# Designing an antibody Fv against Faustovirus YwqK

The target is the toxin-antitoxin system protein YwqK from Faustovirus.

Target sequence: MEQDLAFSDIPNELIVEMVWLVPRAYGALSGLSRRYYRALRVHLDRVKTLACARVVEGETVYWRLPNGDIHIKMMNYFESGNLRWMTEYRDNKRHGKSIGYYETGVVMWEMEYDNGVCSGKSRHYYQNGLPWRSNTYDYV

Starting Fv, numbered sequentially along each chain: VH: EVKLQESGGGLVQPGGSLKLSCATSGFPVSDYLMYWVRQTPEKRLEWVAYIVEDEDSTYYPDTVKGRFTISRDNAKNTLYLQMSRLKSEDTAMYYCARLHVVKKYLYWGQGTTVTVSS VL: DIVLTQSPSSLSASLGDTITITCHASQNVRNLLSWYQQKPGNIPKLLIYKASNLKTGVPSRFSGSGSGTGFTLTISSLQPEDIATYYCQQTYTDAITFGGGTKLEIK

Co-folded model of the target and the binder:
């Protein structure tokens, strides 16, 4: 019997479990048949998360997809070891929350991004915790 | 200031279960790489679990994989270690710890003792 | 996991002596090697991080050196409060590992 017939006998549930164990297999398994492609496609977001590698470079921590794109989030720390800022990423673009702090731990900014573009809602604060009066200015 | 305090240790029979807690203060527990590290009666130090800042990823050495589960509750700022099917070789002082990302050393908790004995 | 082999496992020295403790890593850990002191009944206390950086508040008679696979902790002018067990630790990987410890006694 040919190789294609052997794989067509494998249930969708087992194909999905194979991808949970070996996320790199997504492309190969989804290419074997339309049935497997459809079964796997609904899990793509989770597969991307499972495939990320956590990277530490100096004061920065981020997650990288196999193709090198930044995914999930990027974080930066003060020399003291405390979090300085965190920004969520999707496919190498800012997407989701961004929050930054003064050395004291007081929030300096809160922003939202949509596919690389600030989505209109941003808040910036003085070191005493009071909000800035101007709602269109970037963080100072 | 970084503070870590473990609790929940005690005497348990082989095959038993125990859940350790680590109350943290001075930092949001979700923003940092967190560990459970144990010190055996022979004074060996070894990691038994860590949880990364992505919330979903947990890691274990083969000696405890499938038996131990690290988790955290961000609202309570607490780290947990669920231990199951305990063996005599799991007898140790258990520390929770936070990694200093830049300087690459640990902030240690006070420790809680787990004794697995029949 | 990266194995750290610490030597000696114990040693006895006189006050005022200079002693050295070595730590060998089974693979290159760059400079990401720390030294801890643990006195009986206490938690580990950081002495040296990134191979050679003295933690604030630690006496200057402690020093560290090395990179790659070979590392040394040196304690000069040994004092009574230096009675402790000393550990090396690598953080090159997230699966952090420790040396077996060196118990120091003062004769």
């Amino acid at each position: 019997m040919e190789q294609d017939l052997a794989f067509s006998d494998i249930p969708n549930e087992l194909i999905v479990e194979m991808v949970w164990l070996v996320p790199r297999a997504y492309g190969a398994l989804s290419g074997l048949s339309r049935r497997y492609y459809r079964a796997l496609r609904v899990h793509l977001d989770r597969v991307k998360t499972l495939a990320c590698a956590r990277v530490v470079e100096g004061e920065t921590v981020y997650w990288r997809l196999p193709n090198g794109d930044i995914h999930i989030k990027m974080m930066n720390y003060f020399e003291s070891g405390n979090l300085r800022w965190m920004t969520e990423y999707r496919d190498n673009k800012r997407h989701g929350k961004s929050i930054g702090y003064y050395e004291t731990g007081v929030v300096m900014w809160e922003m939202e991004y949509d596919n690389g573009v600030c989505s209109g809602k941003s808040r910036h604060y003085y070191q005493n915790g009071l909000p800035w009066r101007s709602n269109t200015y970037d963080y100072v | 200031e970084v503070k870590l305090q473990e609790s929940g240790g005690g005497l348990v029979q082989p095959g038993g279960s125990l859940k350790l807690s680590c109350a943290t203060s001075g930092f949001p527990v979700s923003d940092y790489l967190m560990y459970w590290v144990r010190q055996t009666p022979e004074k060996r130090l070894e990691w038994v679990a860590y949880i990364v800042e992505d919330e979903d990823s947990t890691y274990y050495p083969d000696t405890v994989k499938g038996r131990f589960t690290i988790s955290r509750d961000n609202a309570k700022n607490t780290l947990y270690l669920q231990m199951s099917r305990l063996k005599s070789e799991d007898t140790a002082m258990y520390y929770c710890a936070r990694l200093h990302v830049v300087k690459k050393y640990l902030y240690w908790g006070q420790g809680t003792t787990v004794t697995v004995s029949s | 996991d990266i194995v750290l082999t610490q030597s000696p496992s114990s040693l006895s020295a006189s006050l005022g002596d200079t002693i050295t403790i070595t730590c060998h890593a089974s693979q290159n850990v760059r400079n990401l090697l720390s030294w801890y002191q643990q006195k009986p009944g206490n938690i580990p206390k950081l002495l040296i991080y990134k191979a050679s950086n003295l933690k604030t508040g630690v006496p200057s008679r402690f020093s560290g050196s090395g990179s790659g696979t070979g590392f040394t902790l040196t304690i000069s002018s040994l004092q009574p409060e230096d009675i402790a067990t000393y550990y090396c630790q690598q953080t090159y990987t997230d699966a952090i590992t420790f040396g077996g410890g060196t118990k120091l006694e003062i004769k």

All structures and effects on binding described here are computed predictions, not measurements.

## Design 1

Q: VH Leu33 grazes target Arg54, and VH Tyr107 hydrogen-bonds to the backbone of target Ser80. What is the predicted binding outcome of VH L33W with VH Y107H?

A: A large reduction, so the starting Fv remains the reference, the best design so far. The variant has no reliable pose, and the effects of the two replacements cannot be separated.

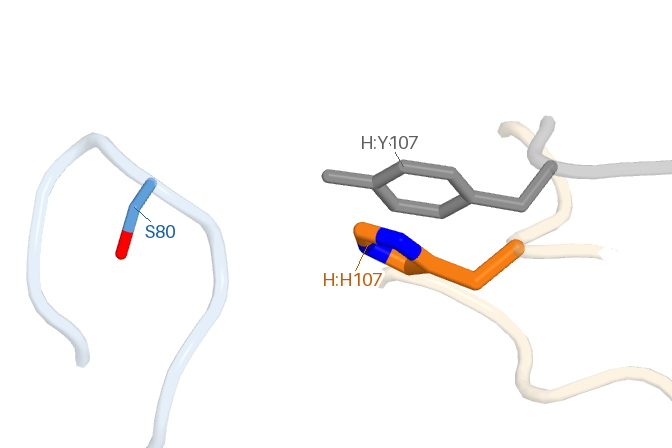
VH Y107H beside target Ser80, with the old side chain gray, the new one orange and the target blue. Throughout, dashed lines are the polar contacts of just the one model drawn; only those that persist from model to model count as bonds in the text.

## Design 2

Q: VH Tyr32 rests against target Tyr77 and Asn82 and hydrogen-bonds to the target Leu83 backbone, while VH Leu33 grazes target Arg54. Could you say whether VH Y32W with VH L33W tends to improve or spoil predicted binding?

A: It tends to spoil it badly. No dependable pose emerges. Adjacent tryptophans may be too bulky here, though either could be responsible alone.

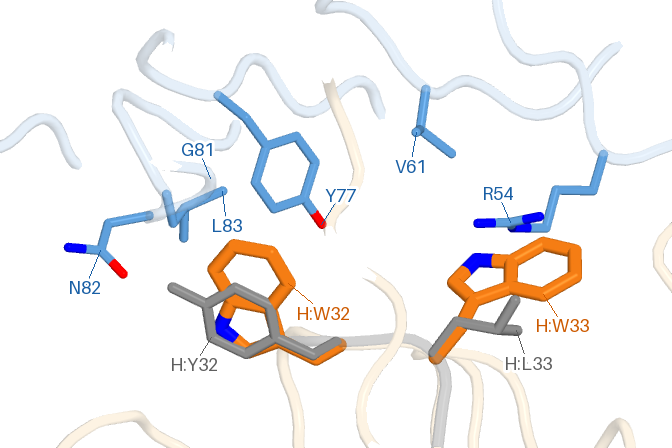
VH Y32W and L33W, laid onto the reference pose, near target Arg54, Tyr77, Asn82 and Leu83.

## Design 3

Q: Target Arg54 brushes VH Leu33 and forms a salt bridge with VL Asp94. Is predicted binding lower or higher after VH L33V with VL D94N?

A: Far lower, and the Fv cannot be placed with confidence. Asparagine lacks the charge for a salt bridge, but the shorter, branched valine could equally be the cause.

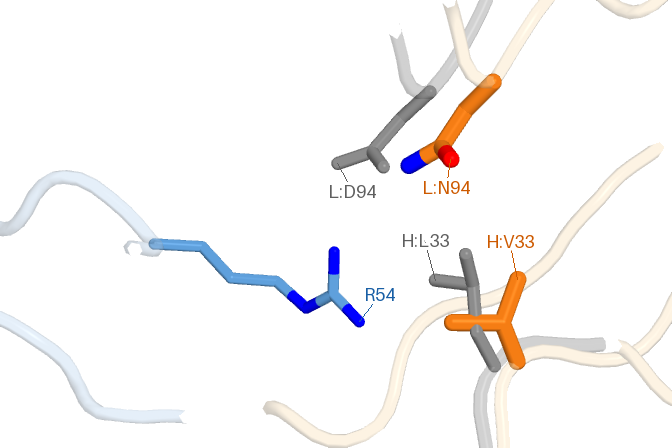
VL D94N and VH L33V beside target Arg54.

## Design 4

Q: VH Tyr32 contacts target Tyr77, Asn82 and Leu83, and VH Tyr107 bonds to the target Ser80 backbone. Does VH Y32E with VH Y107F compromise predicted binding relative to the reference?

A: Yes, severely, leaving no trustworthy pose. Glutamate trades a packing ring for a charge, which plausibly hurts, although its effect is not isolated from the hydroxyl lost at VH 107.

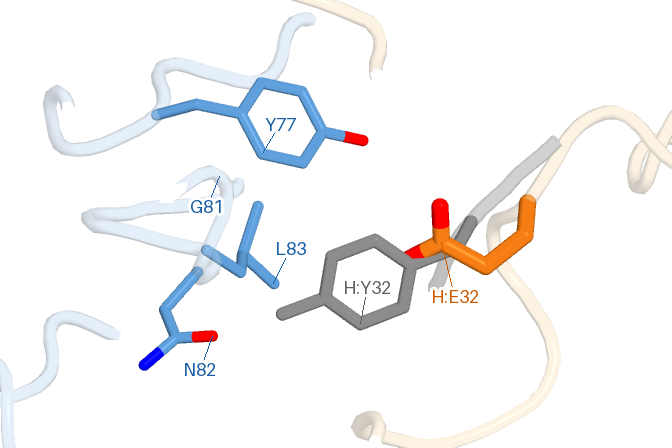
VH Y32E among target Tyr77, Gly81, Asn82 and Leu83.

## Design 5

Q: VH Arg98 hydrogen-bonds to the backbone of target Gly81. What is the expected binding outcome of VH R98N?

A: A reduction. VH Asn98 makes no lasting target contact, and VH Tyr32 exchanges its packing against target Asn82 for a bond to the target Gly81 backbone. Asparagine is probably too short to reach this loop.

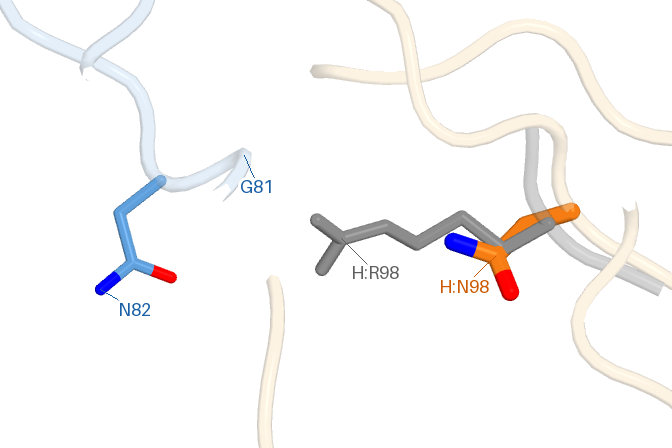
VH R98N near target Gly81 and Asn82.

## Design 6

Q: VH Asp31 lies against target Leu83 and makes a backbone hydrogen bond to target Tyr77. Would you expect VH D31T to improve or spoil binding?

A: It is predicted to spoil it. Threonine keeps those contacts and adds target Met75, while VH Tyr32 shifts its contacts as in design 5. Target Arg54 loses touch with VH Val52 and VL Asp94. The missing charge or added branching may unsettle the fit, but the contacts give no clear cause.

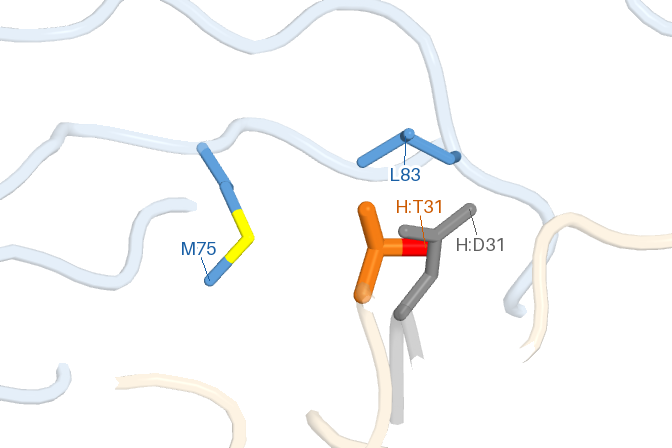
VH D31T beside target Met75 and Leu83.

## Design 7

Q: VH Asp54 sits against target Trp63 and Ile72, and VL Asp94 pairs with target Arg54. Is modelled binding lower or higher after VH D54N with VL D94S?

A: Neither; it is essentially the same, and the reference stays. VH Asn54 keeps the packing, VL Ser94 only skims target Arg54, and VH Tyr32 gains packing against target Leu83. The VL salt bridge therefore seems dispensable.

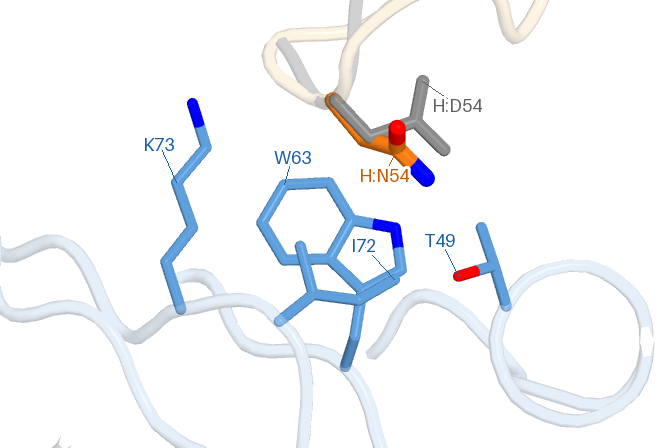
VH D54N with target Thr49, Trp63, Ile72 and Lys73.

## Design 8

Q: VH Tyr32 meets target Tyr77, Asn82 and Leu83, while VH Leu33 just reaches target Arg54. Does VH Y32H with VH L33Y compromise predicted binding?

A: Yes, it does. VH His32 only brushes target Gly81 and Asn82, and VH Tyr33 finds no steady partner. The pose shifts, bringing VH Gly26 and Pro28 onto the target while VH Asp31 and Val52 lose contacts. Histidine may be a poorer anchor than tyrosine, though either replacement could drive the shift.

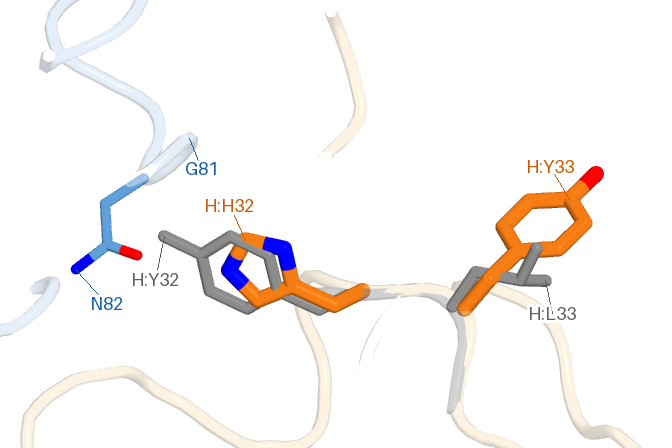
VH Y32H and L33Y near target Gly81 and Asn82, with the old binder laid onto the new pose.

## Design 9

Q: VH His100 nestles against the target loop and hydrogen-bonds to its backbone at Glu79, Ser80 and Gly81. VH Lys103 grazes target Glu79. What is the computed binding outcome of VH H100L with VH K103N?

A: A large reduction, with no credible pose. Leucine's side chain cannot form hydrogen bonds, a likely cost, but VH K103N may contribute.

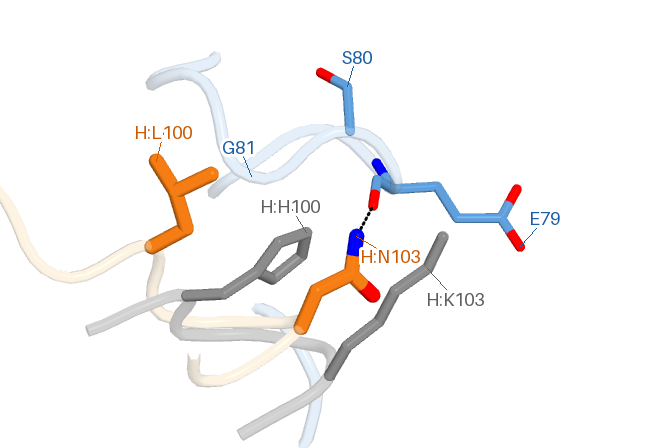
VH H100L and K103N beside target Glu79, Ser80 and Gly81.

## Design 10

Q: VH Tyr32 engages target Tyr77, Asn82 and Leu83, and VH Val102 leans on target Glu59. Could you tell me whether VH Y32W with VH V102F tends to improve or spoil predicted binding?

A: It tends to spoil it greatly. The pose is too uncertain to read. Both side chains grow, so crowding at either site is possible.

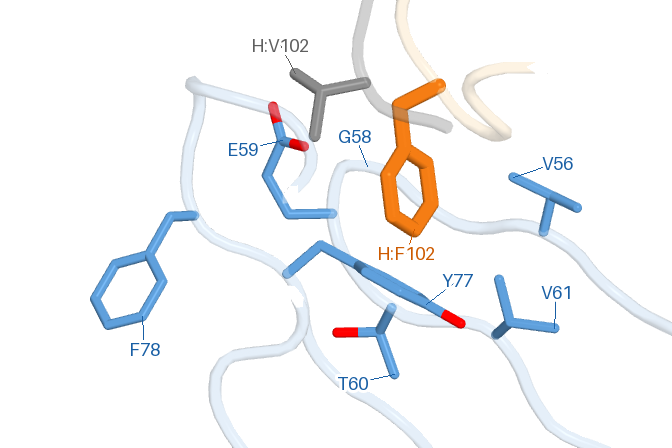
VH V102F among target residues including Glu59, Val61, Tyr77 and Phe78.

## Design 11

Q: VH Val52 packs against target Arg54. Is predicted binding lower or higher after VH V52E?

A: Neither, so the replacement is not kept. Glutamate retains the packing and hydrogen-bonds to target Trp63, but forms no salt bridge with the arginine. The cost of stripping water from its charge may offset the new bond.

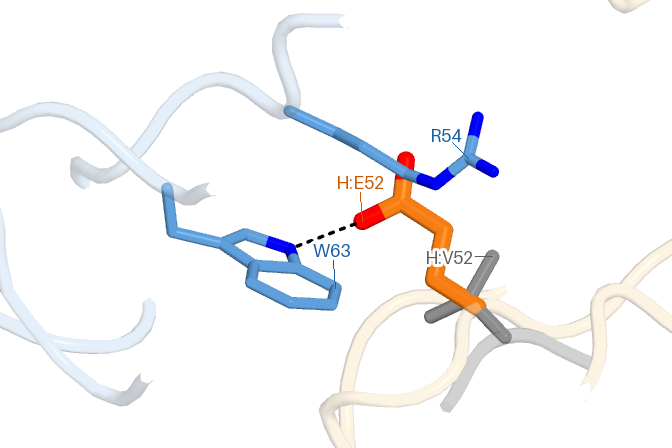
VH V52E beside target Arg54 and Trp63.

## Design 12

Q: VH Arg98 bonds to the target Gly81 backbone, and VH Val102 touches target Glu59. Does VH R98N with VH V102R compromise expected binding?

A: Yes, heavily, and no reliable pose remains. VH R98N alone does less harm, which suggests that the long arginine adds to the damage despite the target glutamates nearby.

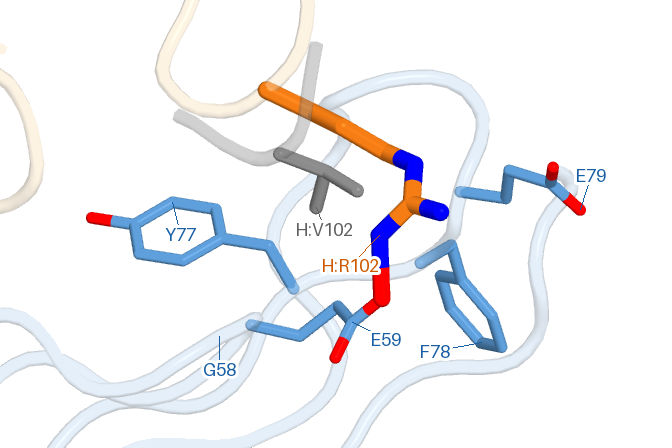
VH V102R near target Glu59, Tyr77 and Glu79.

## Design 13

Q: VH Asp54 rests on target Trp63 and Ile72. What is the predicted binding outcome of VH D54G?

A: No meaningful shift, so the starting Fv is still the reference. Glycine merely skims target Lys73, while VH Tyr32 gains packing against target Leu83. As in design 7, the aspartate seems to contribute little.

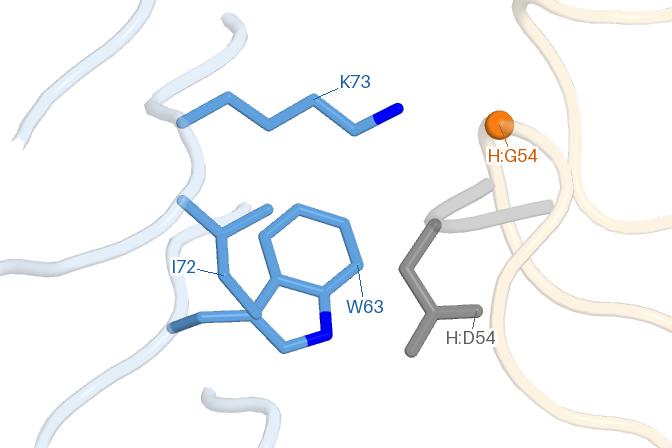
VH D54G with target Trp63, Ile72 and Lys73.

## Design 14

Q: VH Asp56 has no consistent contact with the target. Would you expect VH D56Y to improve or spoil binding?

A: It is predicted to improve it, and this design becomes the reference. VH Tyr56 packs against Thr49 on a target helix. VH Asp31 also gains contact with target Met75, and VH Asp54 hydrogen-bonds to target Trp63. The ring probably spans a gap that aspartate cannot.

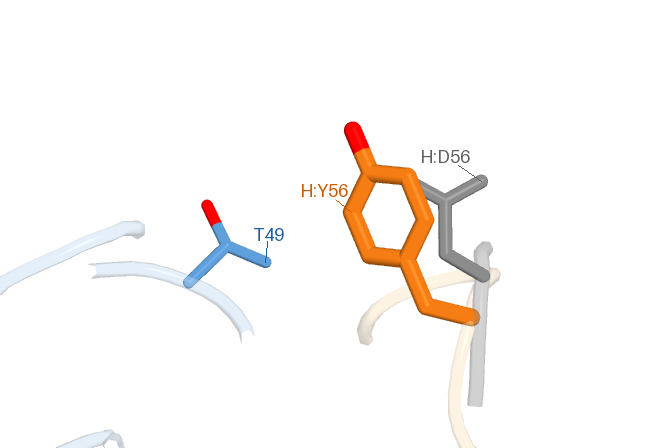
VH D56Y beside target Thr49.

## Design 15

Q: In this reference, VH Val52 lies against target Arg54 and VH Lys103 against target Glu79. Is modelled binding lower or higher after VH V52Y with VH K103Y?

A: Higher, and both replacements join the reference. Each tyrosine keeps the earlier packing, and VH Tyr103 adds a hydrogen bond to target Glu79. Target Lys73 gains a backbone hydrogen bond from VH Ser30 and a salt bridge with VH Asp31, which trades target Met75 for Met86. VH Asp54 loses its bond to target Trp63. An aromatic face may suit the arginine, and a hydroxyl the glutamate, but neither replacement can be credited alone.

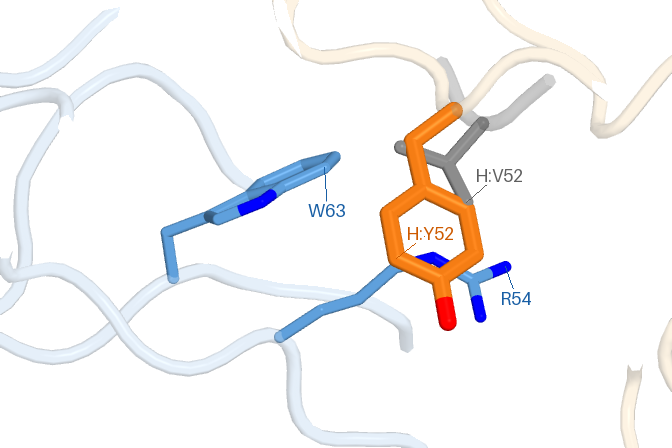
VH V52Y beside target Arg54 and Trp63.

## Design 16

Q: VH His100 bonds to the backbone of target Glu79, Ser80 and Gly81, and VH Tyr107 to that of target Ser80. Does VH H100N with VH Y107R compromise predicted binding relative to the reference?

A: No, it is an improvement, and both are carried forward. VH Asn100 bonds to the backbone of target Glu79 and Ser80 and rests on target Gly81, while VH Arg107 has no stable target contact. VH Val102 gains packing against target Tyr77 and Glu79, and VH Arg98 loses its bond to target Gly81. A compact polar residue may let the VH loop settle closer, though the contacts do not fully explain the gain or assign it to either replacement.

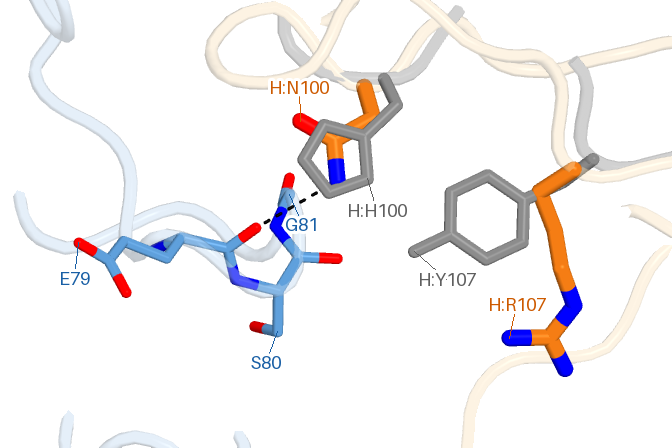
VH H100N and Y107R near target Glu79, Ser80 and Gly81.

## Design 17

Q: VH Tyr32 now packs against target Tyr77, Asn82 and Leu83 and bonds to the backbone of the last. What is the predicted binding outcome of VH Y32S?

A: A reduction, so tyrosine stays. Serine scarcely reaches target Gly81. VH Arg98 regains its bond there, but VH Ser30 and Asp31 lose target Lys73, and VH Asp31 also leaves target Met86. The tyrosine probably both fills this site and positions its neighbours.

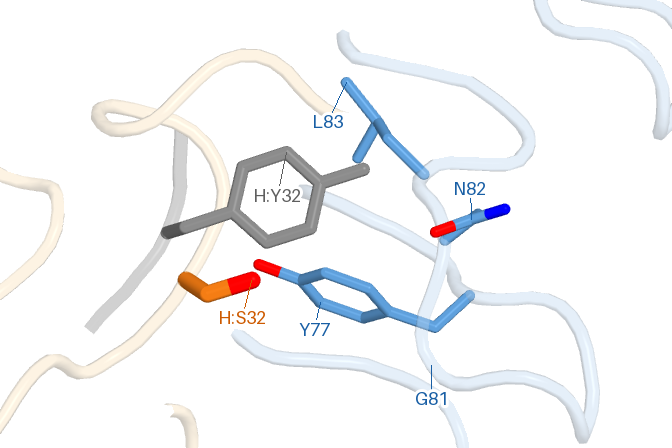
VH Y32S among target Tyr77, Gly81, Asn82 and Leu83.

## What the target wants from a binder

Design 16 is the best overall, carrying VH V52Y, D56Y, H100N, K103Y and Y107R. It is predicted to bind far better than the starting Fv, with a confidently modelled interface.

Final sequence: VH: EVKLQESGGGLVQPGGSLKLSCATSGFPVSDYLMYWVRQTPEKRLEWVAYIYEDEYSTYYPDTVKGRFTISRDNAKNTLYLQMSRLKSEDTAMYYCARLNVVYKYLRWGQGTTVTVSS VL: DIVLTQSPSSLSASLGDTITITCHASQNVRNLLSWYQQKPGNIPKLLIYKASNLKTGVPSRFSGSGSGTGFTLTISSLQPEDIATYYCQQTYTDAITFGGGTKLEIK

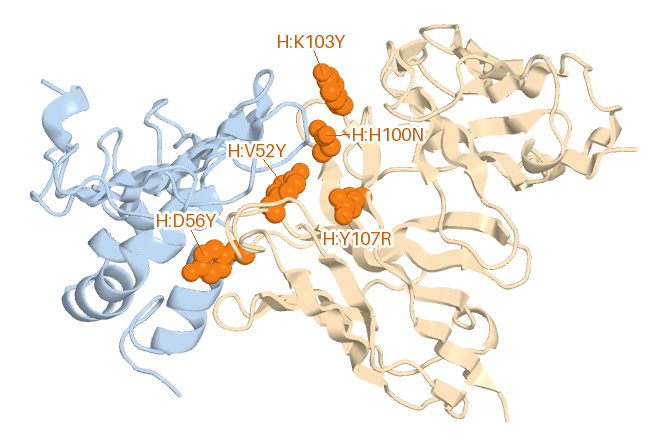
The final complex, with the target pale blue, the binder pale orange and side chains that differ from the start as orange spheres.

The predictions favor a binder that grips the target from Tyr77 to Leu83. That means tyrosine at VH 32, aspartate at VH 31 to pair with target Lys73, and a long arginine at VH 98, which ends up bonded to target Asn82. VH 100 appears to need a polar side chain, such as asparagine or histidine, to bond to the target loop's backbone, with the valines at VH 101 and 102 packing alongside.

They also favor tyrosine at VH 56, reaching target Thr49, and the jointly tested tyrosines at VH 52 and 103, facing target Arg54 and Glu79. VH Glu53 forms a salt bridge with target Arg54 but is never varied. VH 54 and VL 94 look more forgiving.

The predictions argue against replacing VH Tyr32, shortening VH Arg98 or putting threonine at VH 31. Leucine at VH 100, large residues at VH 102 and replacements of VH Leu33 also look best avoided, although that evidence comes only from paired replacements.